A binder for this site on a gammaproteobacterial response regulatory domain-containing protein faces a problem of mixed chemistry. A target helix presents leucine and isoleucine side chains among acidic ones, while a neighbouring stretch offers proline, tyrosine and basic residues. The nonpolar groups must be covered without depriving the charged ones of water or a partner.

Target sequence: MDLKNEKLILVVDDDVDTLEIAALLLSDIGYAVVTAADAQEALEHIDTYPGIDLLFTDLQMPGMLDGYGLISYLRSNGNNVPAILTSGLGRSPNGLPERTIFLSKPYTRGGLVQQIETFVGH

Starting sequence of the 63-residue minibinder: MNEKELLEIMKKAGMNPEEAVDYLFDLLEYYWEKYYEDGNNEEVDEDIEVIIELLRIYMKALQ

Every structure and outcome described here is a computational prediction, and none comes from an experiment.

The starting binder meets the target with its second and third helices. The second spans the target's Ile21, Leu24 and Leu25 and the stretch from Lys105 to Arg109, while the third follows the target helix from Asp17 to Asp28. Each candidate makes one change to the reference, the best design so far, and is compared with it.

## Candidate 1: position 49

Changing binder glutamate 49 to aspartate leaves the modelled interface about the same. Both side chains, on the third helix, place a negative charge near the target's Asp17, so shortening the residue presumably does little to relieve repulsion. The starting design remains the reference.

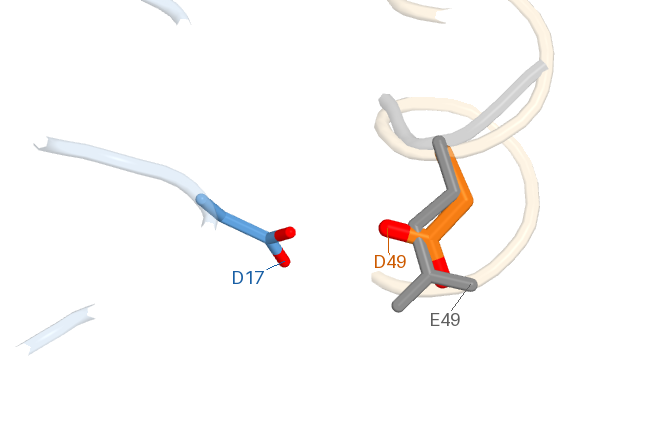
Glutamate 49 to aspartate beside target Asp17, with the old side chain in gray, the new one in orange and the target in blue. Here and below, any dashes link polar atoms that lie close in one sampled model; the text goes by what most predictions agree on, which may be fewer bonds.

## Candidate 2: position 32

The change of binder tryptophan 32 to glutamine is predicted to be harmless. From the second helix, the tryptophan lies against target Ile21, Lys105, Pro106 and Tyr107, whereas glutamine retains only Ile21. The contacts do not explain why this loss costs so little. Without a gain, the change is not kept.

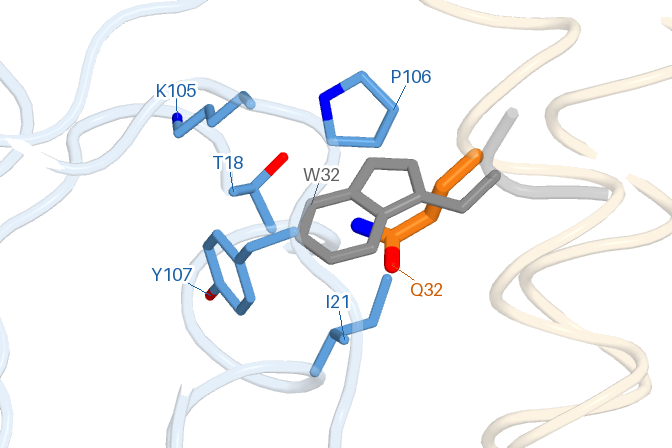
Tryptophan 32 to glutamine, with target Thr18, Ile21, Lys105, Pro106 and Tyr107.

## Candidate 3: position 25

With binder phenylalanine 25 changed to aspartate, the modelled interface deteriorates. The ring, on the second helix, covers target Leu24, Leu25 and Asp28, but the variant cannot be placed reliably. A carboxylate probably suits neither the leucines nor the acid beside them, and phenylalanine stays.

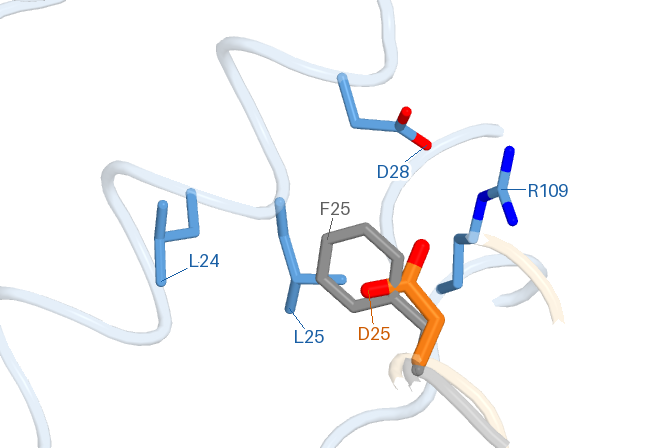
Phenylalanine 25 to aspartate, laid onto the reference's pose, with target Leu24, Leu25, Asp28 and Arg109.

## Candidate 4: position 55

Changing binder leucine 55 to phenylalanine is predicted to be harmful. The leucine, on the third helix, rests on target Leu24, while the variant has no dependable binding geometry. Since both residues are nonpolar, size or shape is the likely difficulty. Leucine is retained.

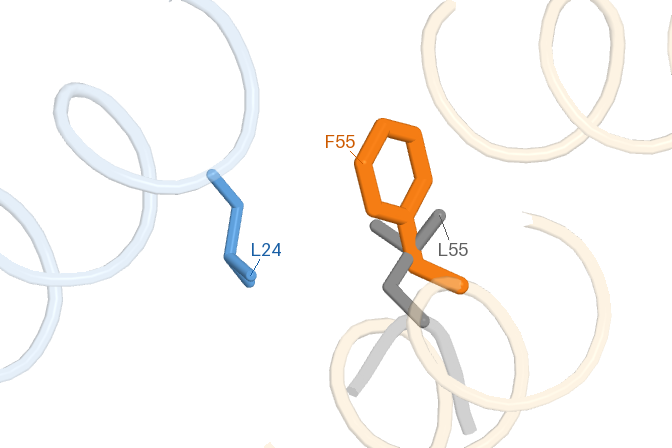
Leucine 55 to phenylalanine beside target Leu24.

## Candidate 5: position 28

A change of binder leucine 28 to lysine makes the modelled interface deteriorate. Leucine reaches from the second helix to target Ile21; with lysine, the binder's placement becomes uncertain. Burying an ammonium group against hydrocarbon would be costly, which may account for the result. The reference stands.

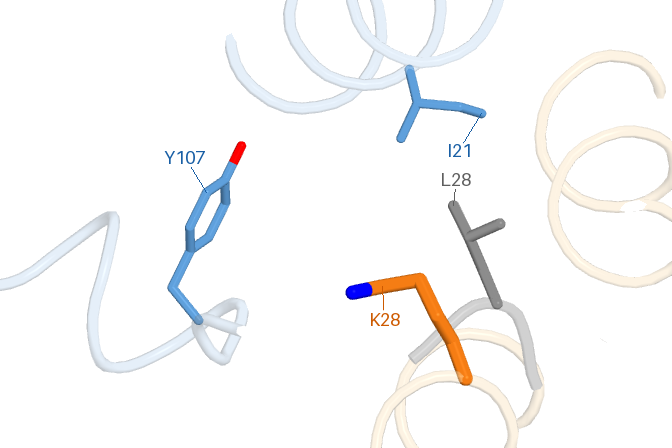
Leucine 28 to lysine, with target Ile21 and Tyr107.

## Candidate 6: position 25

Changing binder phenylalanine 25 to tyrosine is predicted to be harmful and is not carried forward. The ring's fit against target Leu24, Leu25 and Asp28 gives way to an unresolved arrangement, although only a hydroxyl is added. Together with the aspartate result, this suggests that the patch accommodates polar oxygen poorly.

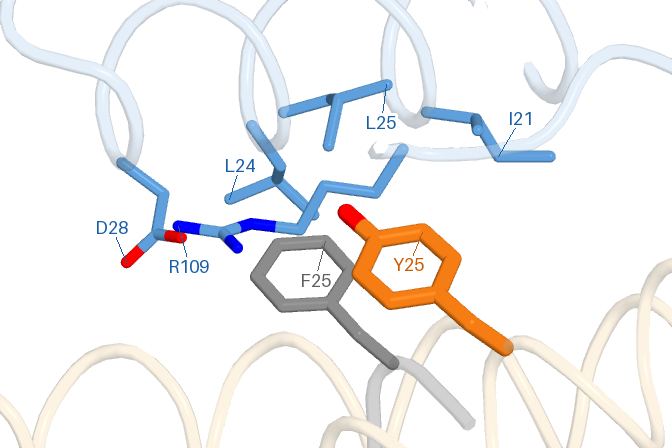
Phenylalanine 25 to tyrosine, with target Ile21, Leu24, Leu25, Asp28 and Arg109.

## Candidate 7: position 22

The change of binder aspartate 22 to glutamate is predicted to be neutral. Either acid, on the second helix, forms a salt bridge with target Arg109, whose flexible side chain can plausibly absorb the difference in length. The reference keeps aspartate.

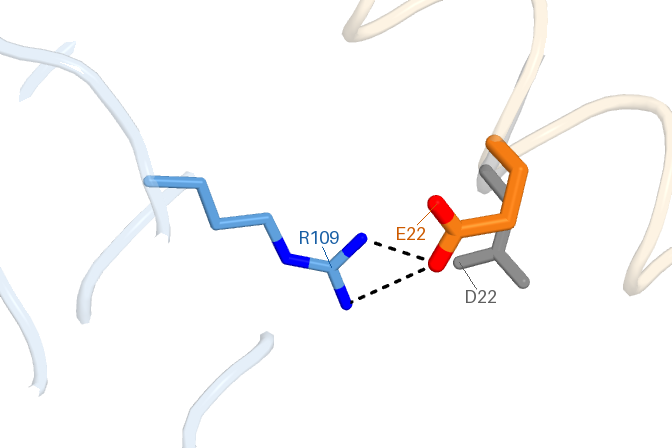
Aspartate 22 to glutamate beside target Arg109.

## Candidate 8: position 35

When binder tyrosine 35 is changed to arginine, the modelled interface improves. Tyrosine, on the second helix, only grazes target Asp15, whereas arginine forms a salt bridge with it and a hydrogen bond to target Thr18. Binder Glu49 also comes to rest against target Asp17. A long cationic side chain appears well matched to this acidic edge of the site, and the candidate becomes the reference.

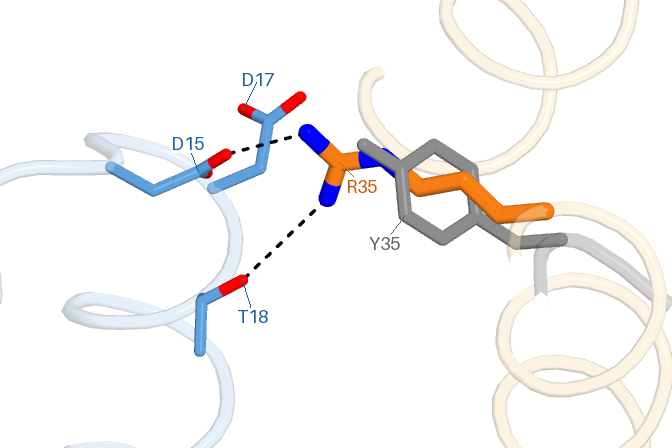
Tyrosine 35 to arginine, with target Asp15, Asp17 and Thr18.

## Candidate 9: position 32

Changing binder tryptophan 32 to tyrosine is predicted to be very harmful. Tryptophan bridges target Ile21 and the loop from Lys105 to Tyr107, but the variant finds no convincing placement. Lost bulk alone cannot be the cause, because the smaller glutamine is tolerated in the starting design. Perhaps a rigid phenol cannot adjust as a flexible amide can. Tryptophan stays.

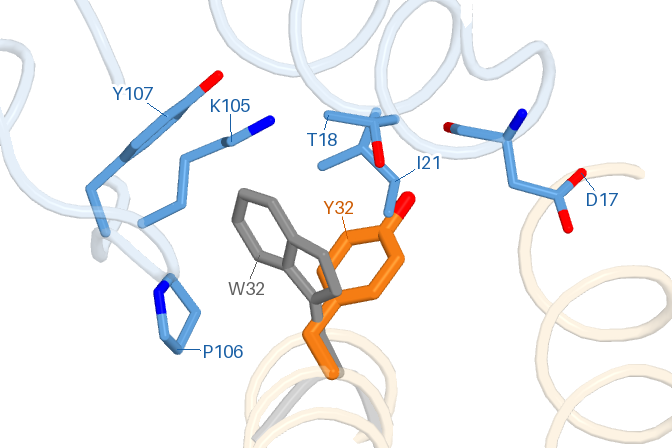
Tryptophan 32 to tyrosine, laid onto the reference's pose, with target Asp17, Thr18, Ile21 and Lys105 to Tyr107.

## Candidate 10: position 29

On changing binder glutamate 29 to proline, the modelled interface deteriorates. Glutamate lies against target Thr108 and hydrogen-bonds to the backbone of target Arg109. Proline loses that bond and merely brushes target Pro106, Tyr107 and Thr108, while binder Ile52 parts from target Leu24. Lacking an amide hydrogen, proline may also distort the second helix. The change is dropped.

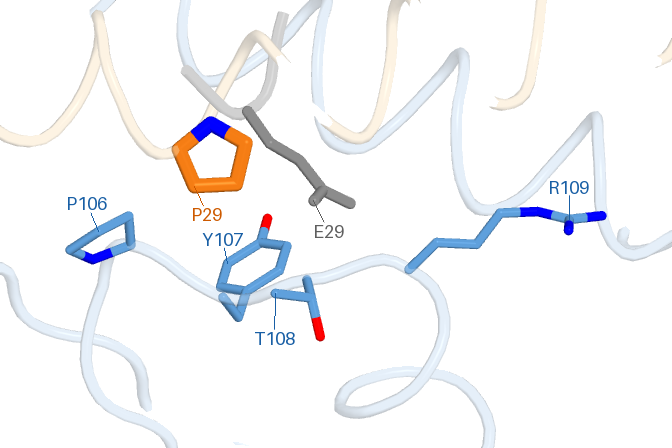
Glutamate 29 to proline, with target Pro106, Tyr107, Thr108 and Arg109.

## Candidate 11: position 36

The change of binder tyrosine 36 to alanine is predicted to be harmful. From the second helix, tyrosine covers target Gly88, Lys105 and Pro106, of which alanine reaches only Pro106. Binder Arg35 gains a salt bridge with target Asp17, but this apparently fails to offset the lost loop coverage in this reference, which keeps tyrosine.

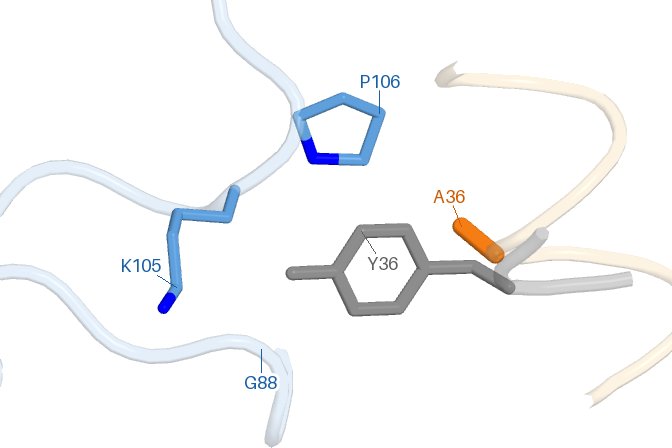
Tyrosine 36 to alanine, with target Gly88, Lys105 and Pro106.

## Candidate 12: position 48

With binder isoleucine 48 changed to tyrosine, the modelled interface deteriorates sharply. Isoleucine, on the third helix, sits against target Asp17, and no trustworthy arrangement emerges for the variant. The larger ring may crowd the space between the proteins, though there are no contacts to confirm this. Isoleucine is retained.

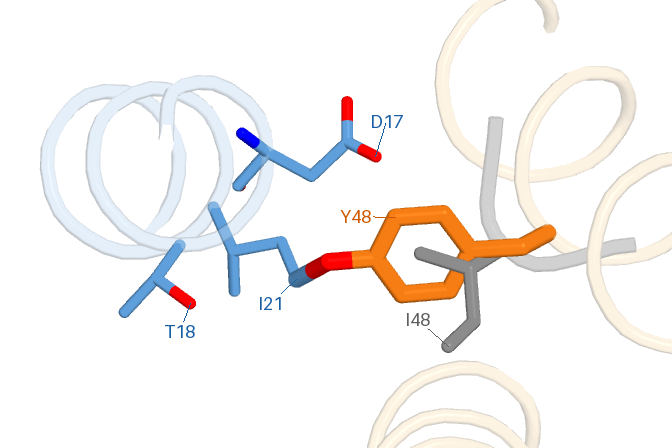
Isoleucine 48 to tyrosine, with target Asp17, Thr18 and Ile21.

## Candidate 13: position 55

Changing binder leucine 55 to arginine is predicted to be severely harmful. Leucine's nonpolar contact with target Leu24 gives way to an ill-defined complex. Arginine, like phenylalanine, is larger than leucine, and it adds a charge, so the position seems to need a compact hydrocarbon. The reference is unchanged.

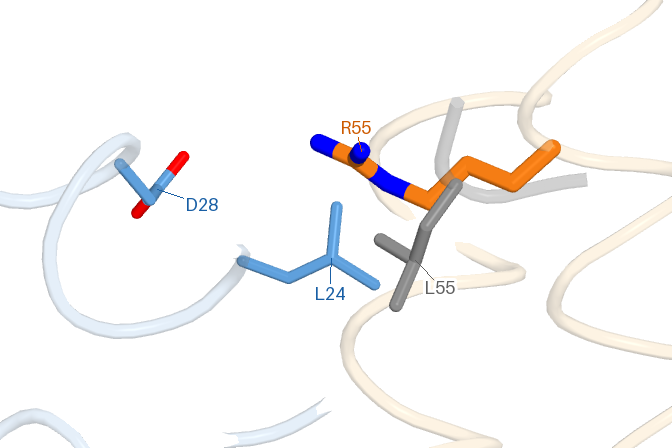
Leucine 55 to arginine, with target Leu24 and Asp28.

## Candidate 14: position 18

Changing binder glutamate 18 to arginine is predicted to be helpful. Glutamate, on the second helix, has no lasting contact with the target, while arginine forms a salt bridge with target Asp28. There are costs: the arginine lies near the like-charged target Arg109, binder Asp22 approaches target Asp28, and binder Ile52 and Arg56 lose their packing against target Leu24 and Glu20, respectively. The new ion pair seems to outweigh these, and Arg18 joins Arg35 in the reference.

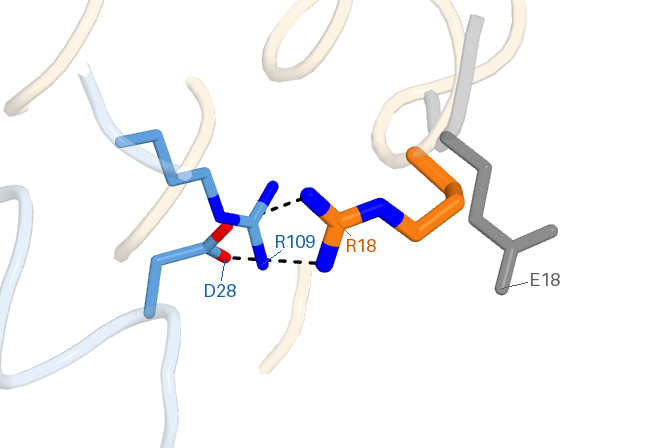
Glutamate 18 to arginine, with target Asp28 and Arg109.

## Candidate 15: position 33

After a change of binder glutamate 33 to phenylalanine, the modelled interface improves. Glutamate, on the second helix, touches only target Pro106, but the ring extends across Pro106, Tyr107 and Thr108. Binder Ile48 and Ile52 regain contact with target Asp17 and Leu24, respectively, although binder Asp22 loses its salt bridge to target Arg109. An aromatic face probably complements the loop's proline and tyrosine better than a carboxylate does. The change is carried forward.

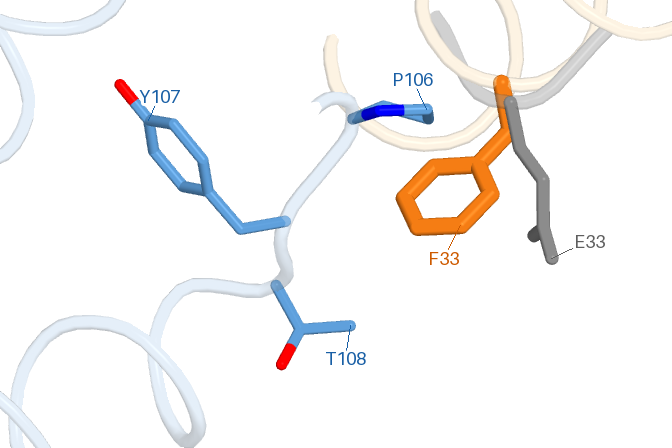
Glutamate 33 to phenylalanine, with target Pro106, Tyr107 and Thr108.

## Candidate 16: position 36

Made in the current reference, the change of binder tyrosine 36 to alanine is predicted to be harmless. Contact with target Gly88, Leu89, Lys105 and Pro106 shrinks to Pro106 alone. Binder Trp32 gains contact with target Thr18, and binder Arg35 loses its salt bridge to target Asp15. The contrast with candidate 11 may arise because binder Phe33 now helps cover the loop, though the references also differ at position 18. Tyrosine stays.

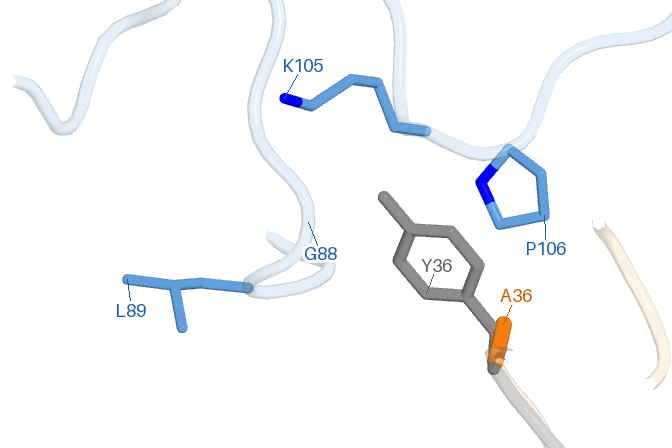
Tyrosine 36 to alanine, with target Gly88, Leu89, Lys105 and Pro106.

## Candidate 17: position 22

Changing binder aspartate 22 to asparagine makes little difference to the modelled interface. The aspartate now sits near the like-charged target Asp28, and the neutral amide makes no persistent contact. Any repulsion removed is presumably mild, and the change is not adopted.

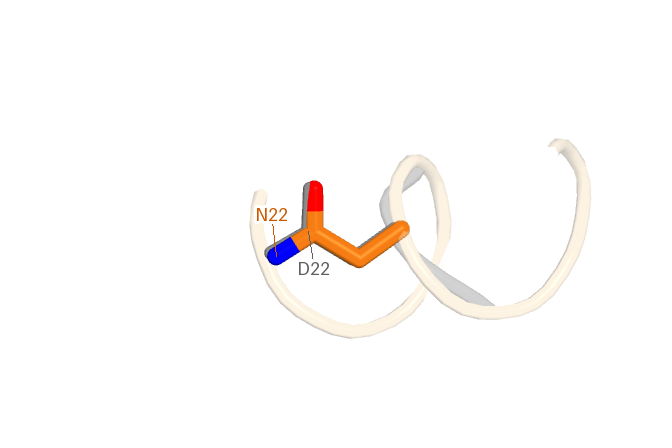
Aspartate 22 to asparagine, with no target residue near enough to be drawn.

## Candidate 18: position 45

The change of binder aspartate 45 to isoleucine is predicted to be helpful. Aspartate, on the third helix, holds a negative charge close to target Asp17. Isoleucine makes only glancing contact with that residue, and binder Ile48 ceases to lie against it, so relief of repulsion is a likelier explanation than added packing. This candidate becomes the reference.

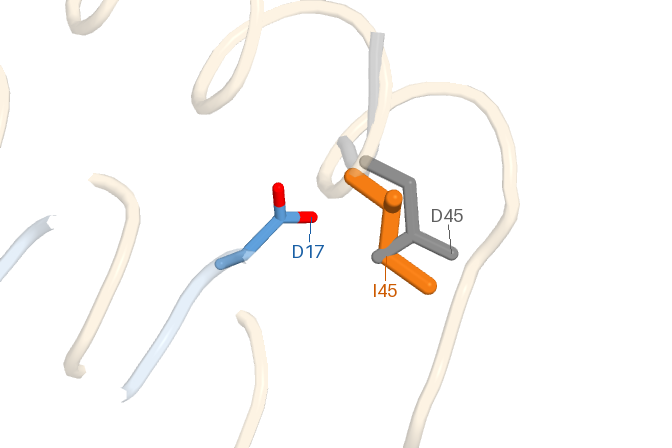
Aspartate 45 to isoleucine beside target Asp17.

## Candidate 19: position 2

With binder asparagine 2 changed to threonine, the modelled interface is essentially unaltered. The position lies in a loop at the start of the chain, where neither residue engages the target consistently. The reference keeps asparagine.

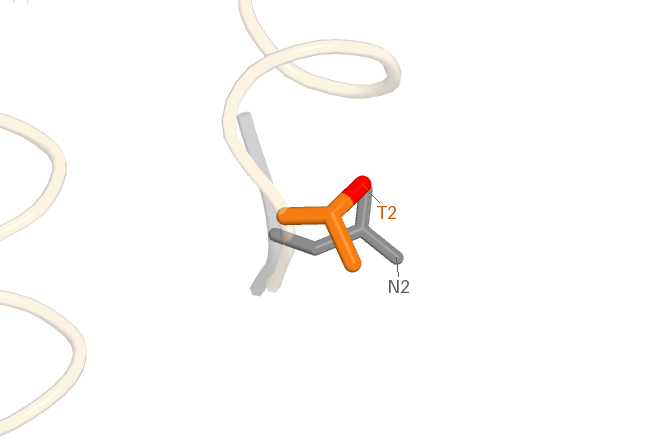
Asparagine 2 to threonine, with no target residue near enough to be drawn.

## The final design and its interface

The best design overall is candidate 18, whose interface is confidently modelled and predicted to be far better than that of the starting design. It combines glutamate 18 to arginine, glutamate 33 to phenylalanine, tyrosine 35 to arginine and aspartate 45 to isoleucine.

Final sequence: MNEKELLEIMKKAGMNPREAVDYLFDLLEYYWFKRYEDGNNEEVIEDIEVIIELLRIYMKALQ

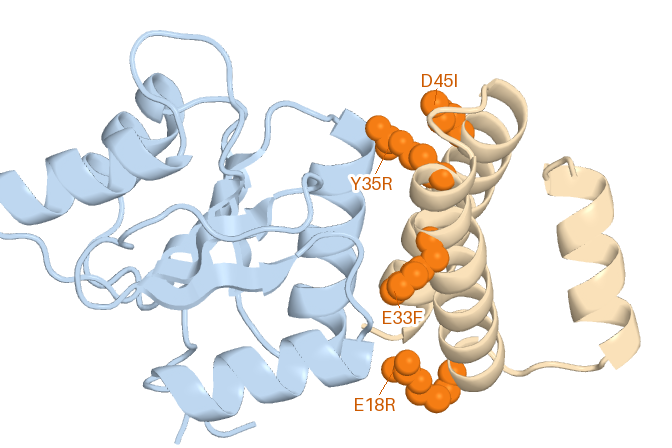
The whole final complex, with the target in pale blue, the binder in pale orange and the side chains that differ from the start as orange spheres.

The predictions favor a closely fitted nonpolar centre, with binder Phe25, Leu28 and Leu55 covering target Ile21, Leu24 and Leu25. Binder Ile52 and Met59 extend this surface, although neither is varied. Against the target's loop from Lys105 to Thr108, they favor aromatic coverage from binder Trp32, Phe33 and Tyr36, supported by Glu29. Some of this coverage appears dispensable, since glutamine at position 32 and alanine at position 36 are each tolerated in one background.

At the acidic margins, the predictions favor arginines at binder positions 18 and 35, paired with target Asp28 and Asp15, and an uncharged residue such as isoleucine at position 45, near target Asp17. Binder Arg56, also unvaried, pairs with target Glu20. They disfavor polar groups at binder position 25, positive charge at 28 or 55, proline at 29, tyrosine at 32, and larger rings in place of the aliphatic residues at 48 and 55. In the models, this target is best served by a binder that keeps its centre nonpolar and snug and places its positive charges at the rim.